Researcher: A lysine on one helix stands out at this site, flanked by a glutamate and a leucine. It belongs to a GCN5-related N-acetyltransferase from Hyphomicrobiales.

The target sequence is: MTDFQWVEKLAPEQYSEFHEFYSKEWWTSERTLDDVTHMLAHCDLLLFCLDAESRIAGFARVLTDFTFKAMVFDVIVSEKHRGQGLGQALVERILNQEKLKRVKSFELYCPERLVPFYEKLGFVKGTSSLLFNQR

The starting antibody Fv is: VH: QVQLVQSGAEVKKPGASVKVSCKAFGYTFTSYVIHWVRQAPGQGLEWVGWINPYFDVTNYAQKFQGRVTMTRDTSISTAYMELSRLRSDDTAVYYCARDPLDKMLLDIWGQGTMVTVSS VL: DIQMTQSPSSVSASVGDRVTIACRASESIDDGLNWYQQRPGKAPQLLIYAASSLQSGVPSRFSGSGSGTDFTLTINSLQPEDFATYYCQQGYSSSWTFGGGTKLEIK

Predicted starting complex, target first:
């Protein structure tokens, strides 16, 4: 069994490592360290998973009104740590956060290929349309 | 050691039900999805469905809707598959297998449980 | 459901041969294809995931390739222990499906 540590913030010296970890995904690859640092300062909940060497193994972030809805973004497990149940553990820990206990609905967006992953975590595909006004 | 250990062989009459167990060892049972896959003698593999033991959510192949029920007991790290209204063509080896979700694959398989349905 | 078609259904080969097994999906599954080996009387074992990634402990003579709808499993320098049935499986959709299997027999 592998020991993991779970933290809600990083030390400033870990931000460069986080950016390297975060930028490996197809939807995040063009996001700069400055923008990522700004993003981390403005999320209502951050969740980091660290391995036994204190290296970043997993991440998720939440934006919420703490009452009706919580939007889950960027559920990421590093490639080398996949297969150890961390994807579910990230979502599980978000759903069990004491400060989110009033939230009526946890919601997310994902590409079609990830729908089966989230269905296994109890999410149900919705019927609403997603509309963009890109800047 | 990570493993899945299944209950022993069953012989049933048509119309009966069978409940097969799958006990997990060496890992956190509730952190992984359990799939059930069957194999009739001399035939290929057939997906039956899955259960997430933490959320207690299930999904069944269309063929088995209404006849299969997947449950679990988290206190003893055990998943169950119950198949009702058995027919002779339900004769098969029933496997449980672990899905880590992050890779969308079946990395650990139980040894299989032979279920024989005969008059 | 996404149909998975394997070919051939069986193949006879000698130790040392190179064997190629094909798997076709009825619609694109990107790289969401796994390969399993099942020896007689045993449970299946994972060989390859994500079309081409070798599972830990699997010999390097096994390789996988393809994406979209057409995939192959290749065994270089066939060994006696490779006598088994091979299954492809898509893990792409909500309902998982297996190919019909390819039985590899040693001449």
């Amino acid at each position: 069994m592998t020991d993991f540590q779970w933290v809600e913030k990083l030390a400033p010296e870990q931000y460069s490592e986080f950016h390297e970890f975060y930028s490996k995904e197809w939807w995040t690859s063009e996001r700069t360290l400055d923008d990522v640092t700004h993003m981390l300062a403005h999320c209502d909940l951050l969740l980091f998973c660290l391995d036994a060497e204190s290296r970043i193994a997993g991440f998720a972030r939440v934006l919420t009104d703490f009452t009706f809805k919580a939007m889950v973004f960027d559920v990421i497990v590093s490639e080398k740590h996949r297969g150890q149940g961390l994807g579910q553990a990230l979502v599980e820990r978000i759903l069990n956060q004491e400060k989110l206990k009033r939230v009526k609905s946890f919601e997310l967006y994902c590409p079609e290929r990830l729908v089966p992953f989230y269905e296994k975590l109890g999410f149900v595909k919705g019927t609403s349309s997603l509309l963009f006004n890109q800047r | 050691q990570v493993q899945l250990v299944q209950s022993g062989a069953e012989v049933k009459k048509p119309g009966a039900s069978v409940k097969v167990s799958c006990k997990a060892f060496g890992y956190t049972f509730t952190s992984y999805v359990i799939h059930w896959v069957r194999q009739a003698p001399g035939q290929g593999l057939e997906w039956v469905g899955w259960i997430n033991p933490y959320f207690d959510v299930t999904n069944y192949a269309q063929k088995f809707q209404g006849r299969v029920t997947m449950t679990r007991d988290t206190s003893i790290s055990t998943a169950y598959m119950e198949l009702s209204r058995l027919r002779s063509d339900d004769t098969a080896v029933y496997y449980c297998a672990r899905d880590p979700l992050d890779k969308m694959l079946l990395d650990i398989w139980g040894q299989g449980t032979m279920v024989t349905v005969s008059s | 459901d996404i149909q998975m078609t394997q070919s051939p259904s069986s193949v006879s080969a000698s130790v040392g041969d190179r064997v190629t097994i094909a798997c076709r999906a009825s619609e694109s599954i990107d790289d969401g294809l796994n390969w399993y080996q099942q020896r007689p009387g045993k449970a299946p074992q994972l060989l390859i995931y994500a079309a081409s990634s070798l599972q830990s402990g699997v010999p390097s003579r096994f390789s996988g390739s393809g994406s979209g709808t057409d995939f192959t499993l290749t065994i270089n320098s066939l060994q006696p222990e490779d006598f088994a049935t091979y299954y492809c499986q898509q893990g792409y959709s909500s309902s998982w499906t297996f190919g019909g299997g390819t039985k590899l027999e040693i001449k």

Modeller: All structures and effects here come from computation, not experiment. Numbering is sequential along each chain. Binder residues are marked heavy-chain or light-chain; all others are the target's.

Researcher: Heavy-chain Asp102 rests against Arg82 and hydrogen-bonds to the Gly87 backbone. If the binder carried p.Asp102Asn, would binding get stronger?

Modeller: No, it is predicted to weaken sharply. The asparagine only brushes Arg82, Gly83 and Phe117. The shapes are similar, so this arginine-bearing loop probably prefers the negative charge.

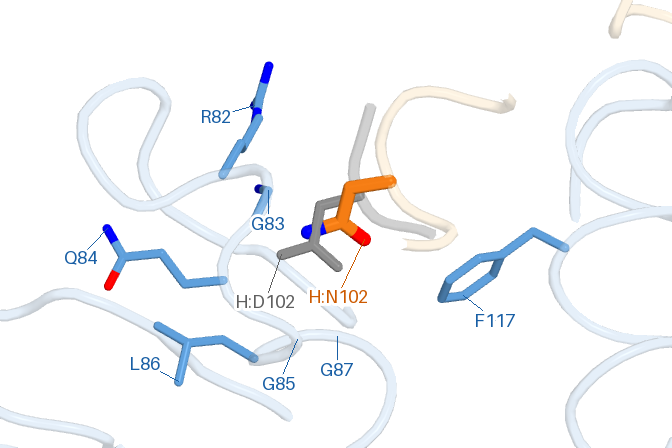
Heavy-chain p.Asp102Asn, with the old side chain gray, the new one orange, and target residues including Arg82 and Gly87 blue. Here and below, any dashes link polar atoms that lie close in one sampled model; the discussion ignores those that don't recur across predictions.

Researcher: Heavy-chain Leu101 touches Phe117 and Lys120, and heavy-chain Lys103 touches Arg82 and Gly83. Should their mutations p.Leu101Ile and p.Lys103Leu, plus light-chain p.Gly32Leu and p.Gly91Ser at positions without steady contacts, be avoided?

Modeller: No, they boost predicted binding, and all four carry forward. Both heavy-chain positions keep their partners, the isoleucine adding Gln88. Light-chain Leu32 reaches Arg113, while the serine stays unengaged. Extra nonpolar packing may help, but no single mutation can be credited.

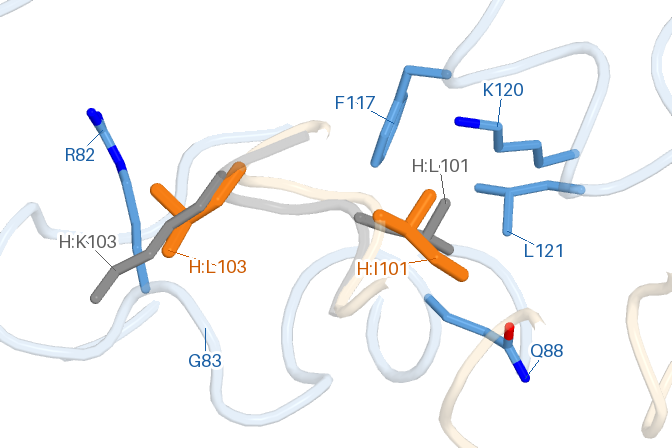
Heavy-chain p.Leu101Ile and p.Lys103Leu with Arg82, Phe117 and Lys120.

Researcher: Heavy-chain Tyr54 hydrogen-bonds to Glu92 and Asn96, heavy-chain Phe55 covers Gln88, Leu95 and Leu121, and heavy-chain Asp102 holds Arg82 and Gly83. Light-chain Asp31 pairs with Arg113. I claim heavy-chain p.Tyr54Thr, p.Phe55Tyr and p.Asp102Leu with light-chain p.Asp31Gln roughly match the best design so far. True or false?

Modeller: False; predicted binding is far worse. No reliable pose emerges, so contacts cannot explain why.

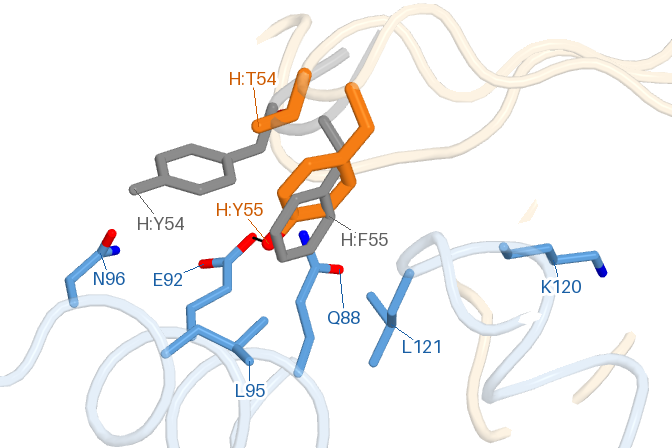
Heavy-chain p.Tyr54Thr and p.Phe55Tyr with Glu92, Leu95 and Asn96.

Researcher: Heavy-chain Thr30 hydrogen-bonds through its backbone to Gln88, and light-chain Ser93 grazes Pro116. Would p.Thr30His with p.Ser93Asn strengthen the grip?

Modeller: No, the modelled grip weakens. Both contacts persist, leaving the cause unclear.

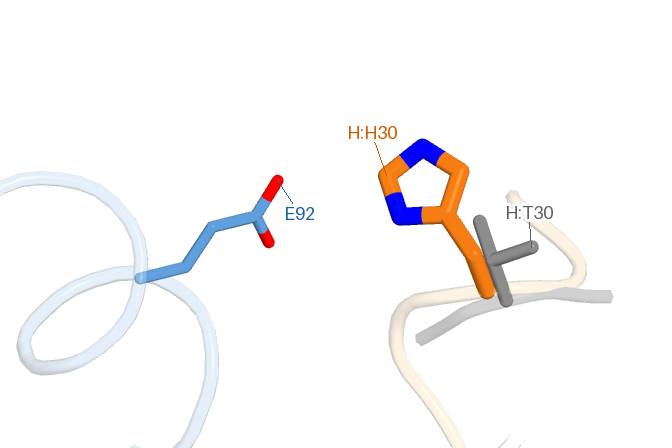
Heavy-chain p.Thr30His with Glu92.

Researcher: Is heavy-chain p.Tyr54Gln, replacing the partner of Glu92 and Asn96, something I'd regret ordering?

Modeller: Probably; predicted binding gets much worse. Here glutamine hardly reaches either residue, and heavy-chain Thr30 and Tyr32 lose hydrogen bonds. Losing hold of that helix likely unsettles neighbouring contacts.

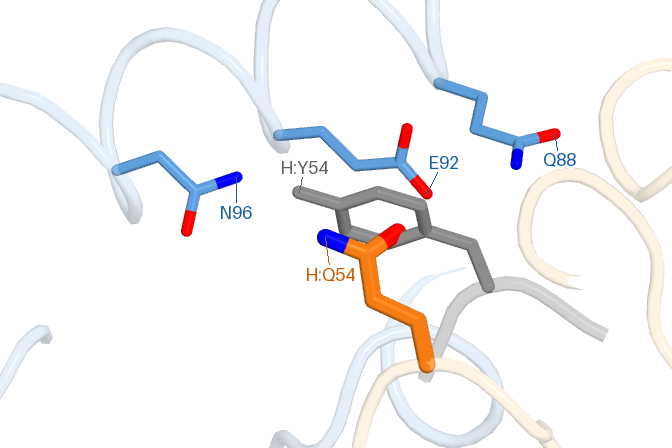
Heavy-chain p.Tyr54Gln with Glu92 and Asn96.

Researcher: Heavy-chain p.Tyr54Arg and p.Phe55Ser replace that same tyrosine and the ring covering Leu95 and Leu121. If adopted, would they be worth keeping?

Modeller: No, computed binding declines steeply. The arginine forms a salt bridge with Glu92, but the serine merely skims Lys120. An added charge pair apparently cannot replace the two rings.

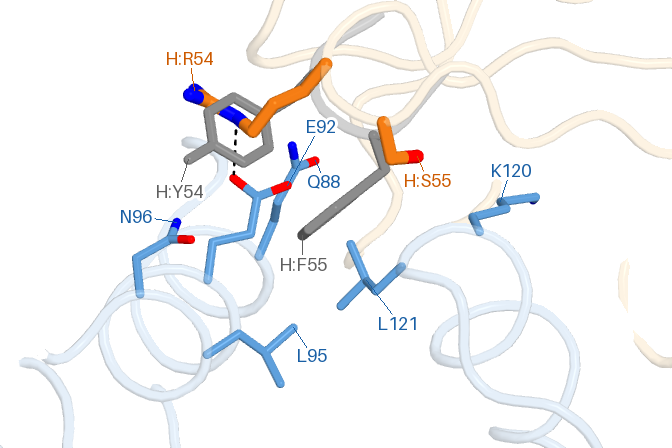
Heavy-chain p.Tyr54Arg and p.Phe55Ser with Glu92, Leu95 and Leu121.

Researcher: Heavy-chain Asp99 forms a salt bridge with Lys120. If the binder carried p.Asp99Glu, would binding get stronger?

Modeller: Yes, it is predicted to, and this becomes the best design so far. Glutamate keeps the bridge and also lies against the lysine. Its extra methylene probably provides the reach for a closer fit.

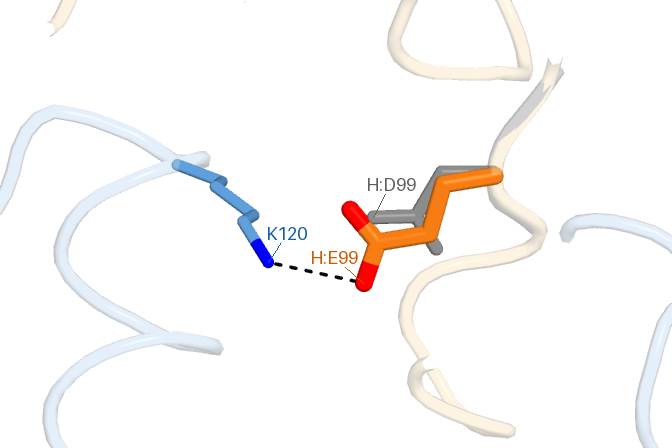
Heavy-chain p.Asp99Glu with Lys120.

Researcher: Light-chain Tyr92 leans on Glu112 and Arg113. Should p.Tyr92Arg be avoided?

Modeller: Not necessarily; it is predicted to be neutral, so tyrosine stays. Arginine touches the same pair, suggesting that either large side chain can supply this packing.

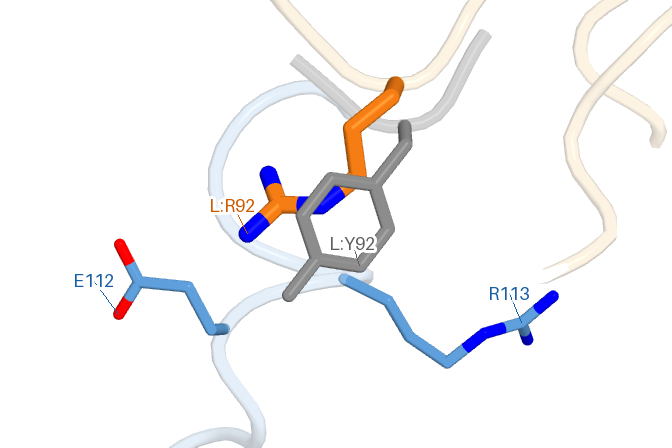
Light-chain p.Tyr92Arg with Glu112 and Arg113.

Researcher: Heavy-chain Ile101 now meets Phe117, Lys120 and Leu121, and light-chain Leu32 meets Arg113. True or false: p.Ile101Tyr with p.Leu32Arg leaves binding about equal?

Modeller: False; the variant is predicted to bind far worse. The tyrosine trades those partners for Gln88. The arginine hydrogen-bonds to the Arg113 backbone but brings two positive charges together. Lost packing and repulsion could both contribute.

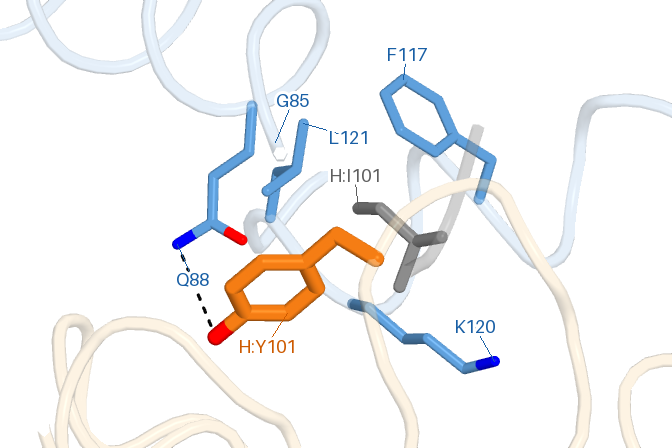
Heavy-chain p.Ile101Tyr with Gln88, Phe117 and Lys120.

Researcher: Heavy-chain Val33 sits against Lys120, which light-chain Trp96 only grazes. Would p.Val33Ala with p.Trp96Tyr strengthen the grip?

Modeller: Yes, predicted binding strengthens, and both carry forward. The alanine scarcely meets Lys120, but the tyrosine hydrogen-bonds to it and heavy-chain Asn52 settles against it. The smaller residue may make room while the hydroxyl supplies a polar partner, though this trial cannot separate them.

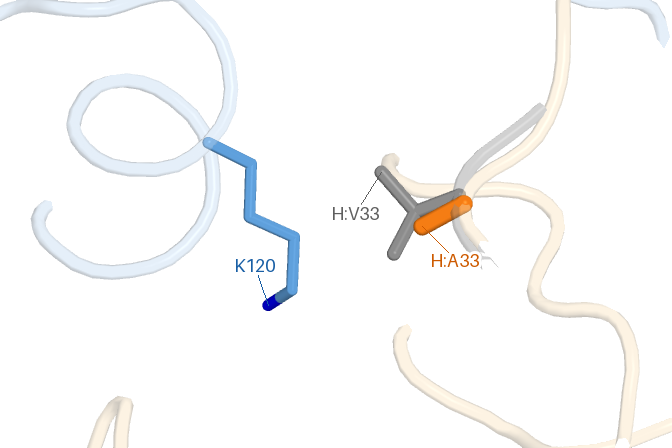
Heavy-chain p.Val33Ala with Lys120.

Researcher: Take heavy-chain p.Tyr54Gly, p.Pro100Ile, p.Ile101Pro and p.Leu103Val. The original tyrosine holds Glu92 and Asn96, the proline and leucine touch Gly83, and the isoleucine touches Phe117 and Lys120. Would I regret ordering these?

Modeller: Probably; expected binding is much worse. Among these positions, only the contact of heavy-chain Pro101 with Phe117 remains firm. Reduced packing and altered loop geometry are plausible causes.

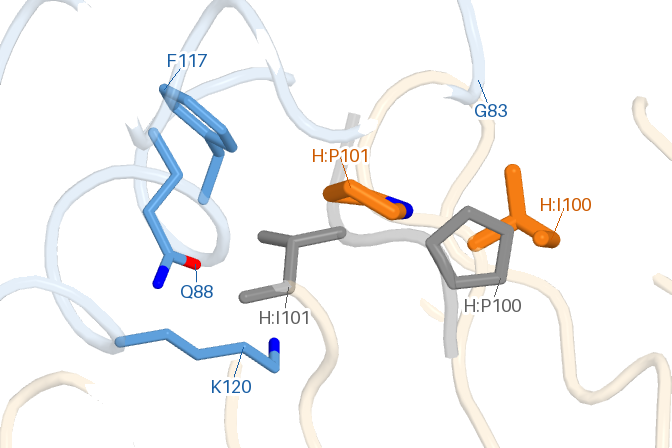
Heavy-chain p.Pro100Ile and p.Ile101Pro with Gly83, Phe117 and Lys120.

Researcher: Heavy-chain Thr28 brushes Met1, and light-chain Tyr92 still touches Glu112 and Arg113. Would p.Thr28Tyr with p.Tyr92Arg be worth keeping?

Modeller: Not especially; computed binding barely changes, and neither is kept. The new tyrosine finds no steady partner. The arginine hydrogen-bonds to the Glu112 backbone, perhaps offsetting the lost bridge between light-chain Asp30 and Arg113.

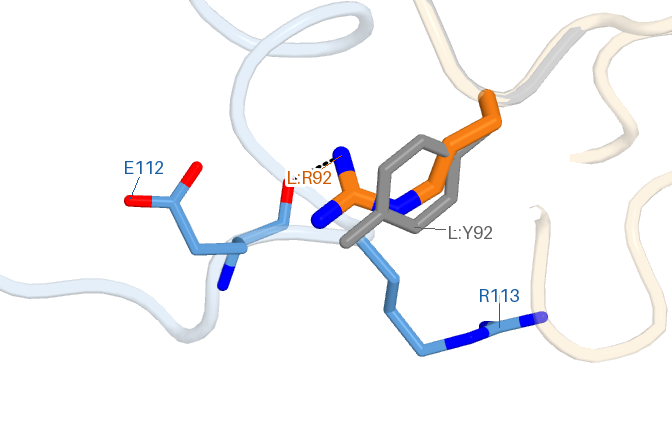
Light-chain p.Tyr92Arg with Glu112 and Arg113.

Researcher: Heavy-chain Thr30 contacts Gln88; heavy-chain Phe55 covers Gln88, Glu92, Leu95 and Leu121; heavy-chain Met104 touches Leu114 and Phe117; and light-chain Ser94 hydrogen-bonds to Glu119. With p.Thr30His, p.Phe55Ile, p.Met104Gln and p.Ser94Met, would binding get stronger?

Modeller: No, it weakens greatly in the prediction. The isoleucine retains only Leu121, the histidine and glutamine make glancing contacts, and the methionine touches Glu119 without a hydrogen bond. Several losses probably add up.

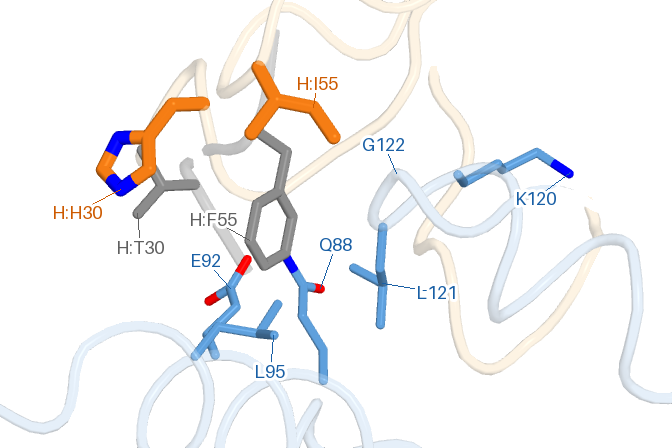
Heavy-chain p.Phe55Ile and p.Thr30His with Gln88, Leu95 and Leu121.

Researcher: Heavy-chain Tyr32 hydrogen-bonds to the Gly83 backbone, and light-chain Ser94 to Glu119. Should p.Tyr32Trp with p.Ser94Phe be avoided?

Modeller: Yes, predicted binding drops sharply. Tryptophan lies against Gly83 and Gln84, and phenylalanine against Glu119, but both hydrogen bonds vanish. Bulk seems a poor substitute for these hydroxyls.

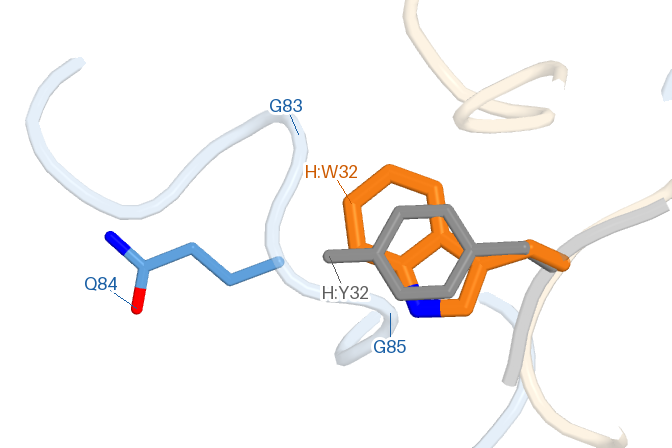
Heavy-chain p.Tyr32Trp with Gly83, Gln84 and Gly85.

Researcher: Light-chain Asp30 pairs with Arg113, while light-chain Ser95 has no steady partner. I claim p.Asp30Glu with p.Ser95Thr roughly matches the best design so far. True or false?

Modeller: True, predicted binding is about equal, and neither is adopted. Glutamate preserves the salt bridge and threonine stays unengaged, so either acid apparently serves.

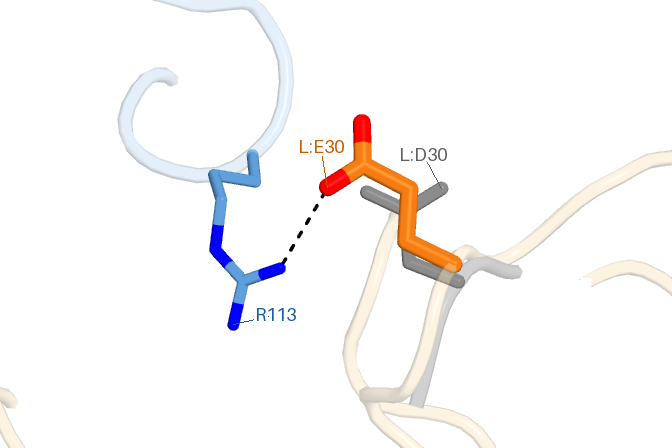
Light-chain p.Asp30Glu with Arg113.

Researcher: Heavy-chain Pro53 lacks steady contacts, while heavy-chain Tyr54 holds Glu92 and Asn96. Light-chain Ser91 skims Pro116, and light-chain Tyr96 bonds to Lys120. Would p.Pro53Ile, p.Tyr54Gln, p.Ser91Thr and p.Tyr96Thr strengthen the grip?

Modeller: No, modelled binding stays roughly where it was, so none is kept. Light-chain Thr96 loses Lys120, and heavy-chain Ile53 and light-chain Thr91 add no contacts. This time, however, glutamine hydrogen-bonds to Glu92 and rests against it. Replacing the adjacent proline might let it reach, which could explain the contrast with glutamine alone.

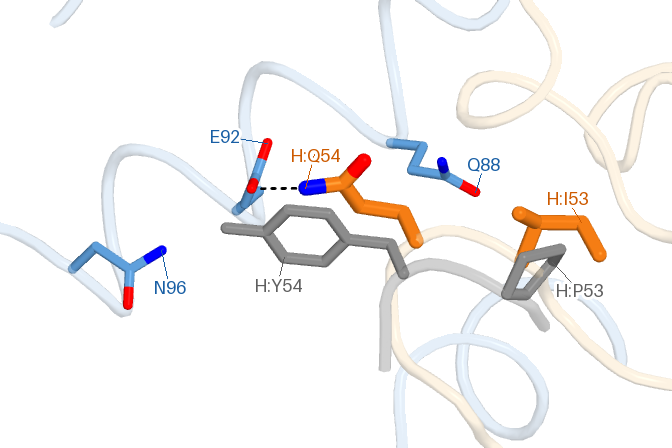
Heavy-chain p.Tyr54Gln and p.Pro53Ile with Glu92 and Asn96.

Researcher: Heavy-chain Ile101 touches Phe117 and Lys120, and heavy-chain Asp102 touches Phe117 and bonds to the Gly83 backbone. Would I regret ordering p.Ile101Trp with p.Asp102Val?

Modeller: Probably; predicted binding gets far worse. The pose is too uncertain to interpret, so crowding and loss of the acid are only guesses.

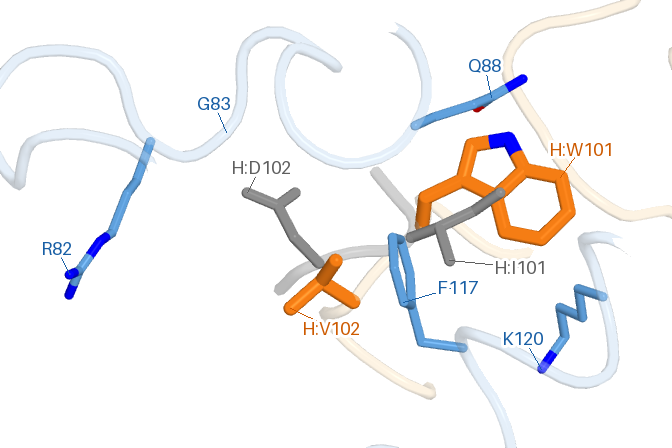
Heavy-chain p.Ile101Trp and p.Asp102Val with Gly83, Phe117 and Lys120.

Researcher: Which design is best overall?

Modeller: The one combining heavy-chain p.Val33Ala, p.Asp99Glu, p.Leu101Ile and p.Lys103Leu with light-chain p.Gly32Leu, p.Gly91Ser and p.Trp96Tyr. It is predicted to bind far better than the start, with a confidently modelled interface.

Its sequence is: VH: QVQLVQSGAEVKKPGASVKVSCKAFGYTFTSYAIHWVRQAPGQGLEWVGWINPYFDVTNYAQKFQGRVTMTRDTSISTAYMELSRLRSDDTAVYYCAREPIDLMLLDIWGQGTMVTVSS VL: DIQMTQSPSSVSASVGDRVTIACRASESIDDLLNWYQQRPGKAPQLLIYAASSLQSGVPSRFSGSGSGTDFTLTINSLQPEDFATYYCQQSYSSSYTFGGGTKLEIK

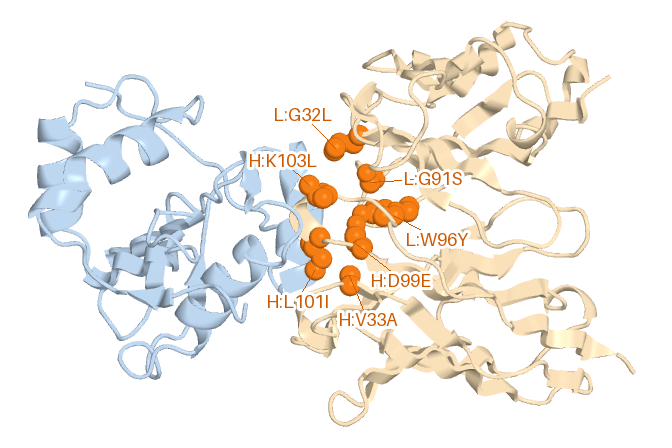
The final complex, with the target pale blue, the binder pale orange and changed side chains as orange spheres.

Researcher: What does this target want from a binder?

Modeller: The predictions favor surrounding Lys120 with a long acid at heavy-chain Glu99, packing from heavy-chain Trp50, and hydrogen bonds from heavy-chain Asn52 and light-chain Tyr96, although that tyrosine is replaceable in one combination. Around Phe117 they favor nonpolar, nonaromatic side chains, heavy-chain Ile101 and Met104. Heavy-chain Phe55 supplies a ring over Leu95 and Leu121, and heavy-chain position 54 does best when it engages Glu92, as tyrosine does.

They also favor hydroxyls at heavy-chain Tyr32 and light-chain Ser94, an acid at heavy-chain Asp102, and light-chain acids near Arg113. They argue against neutralizing that heavy-chain aspartate and, less certainly because the mutations come in groups, against large rings at heavy-chain position 101, shrinking heavy-chain Phe55, positive charge at light-chain position 32, and trading hydrogen bonds for bulk.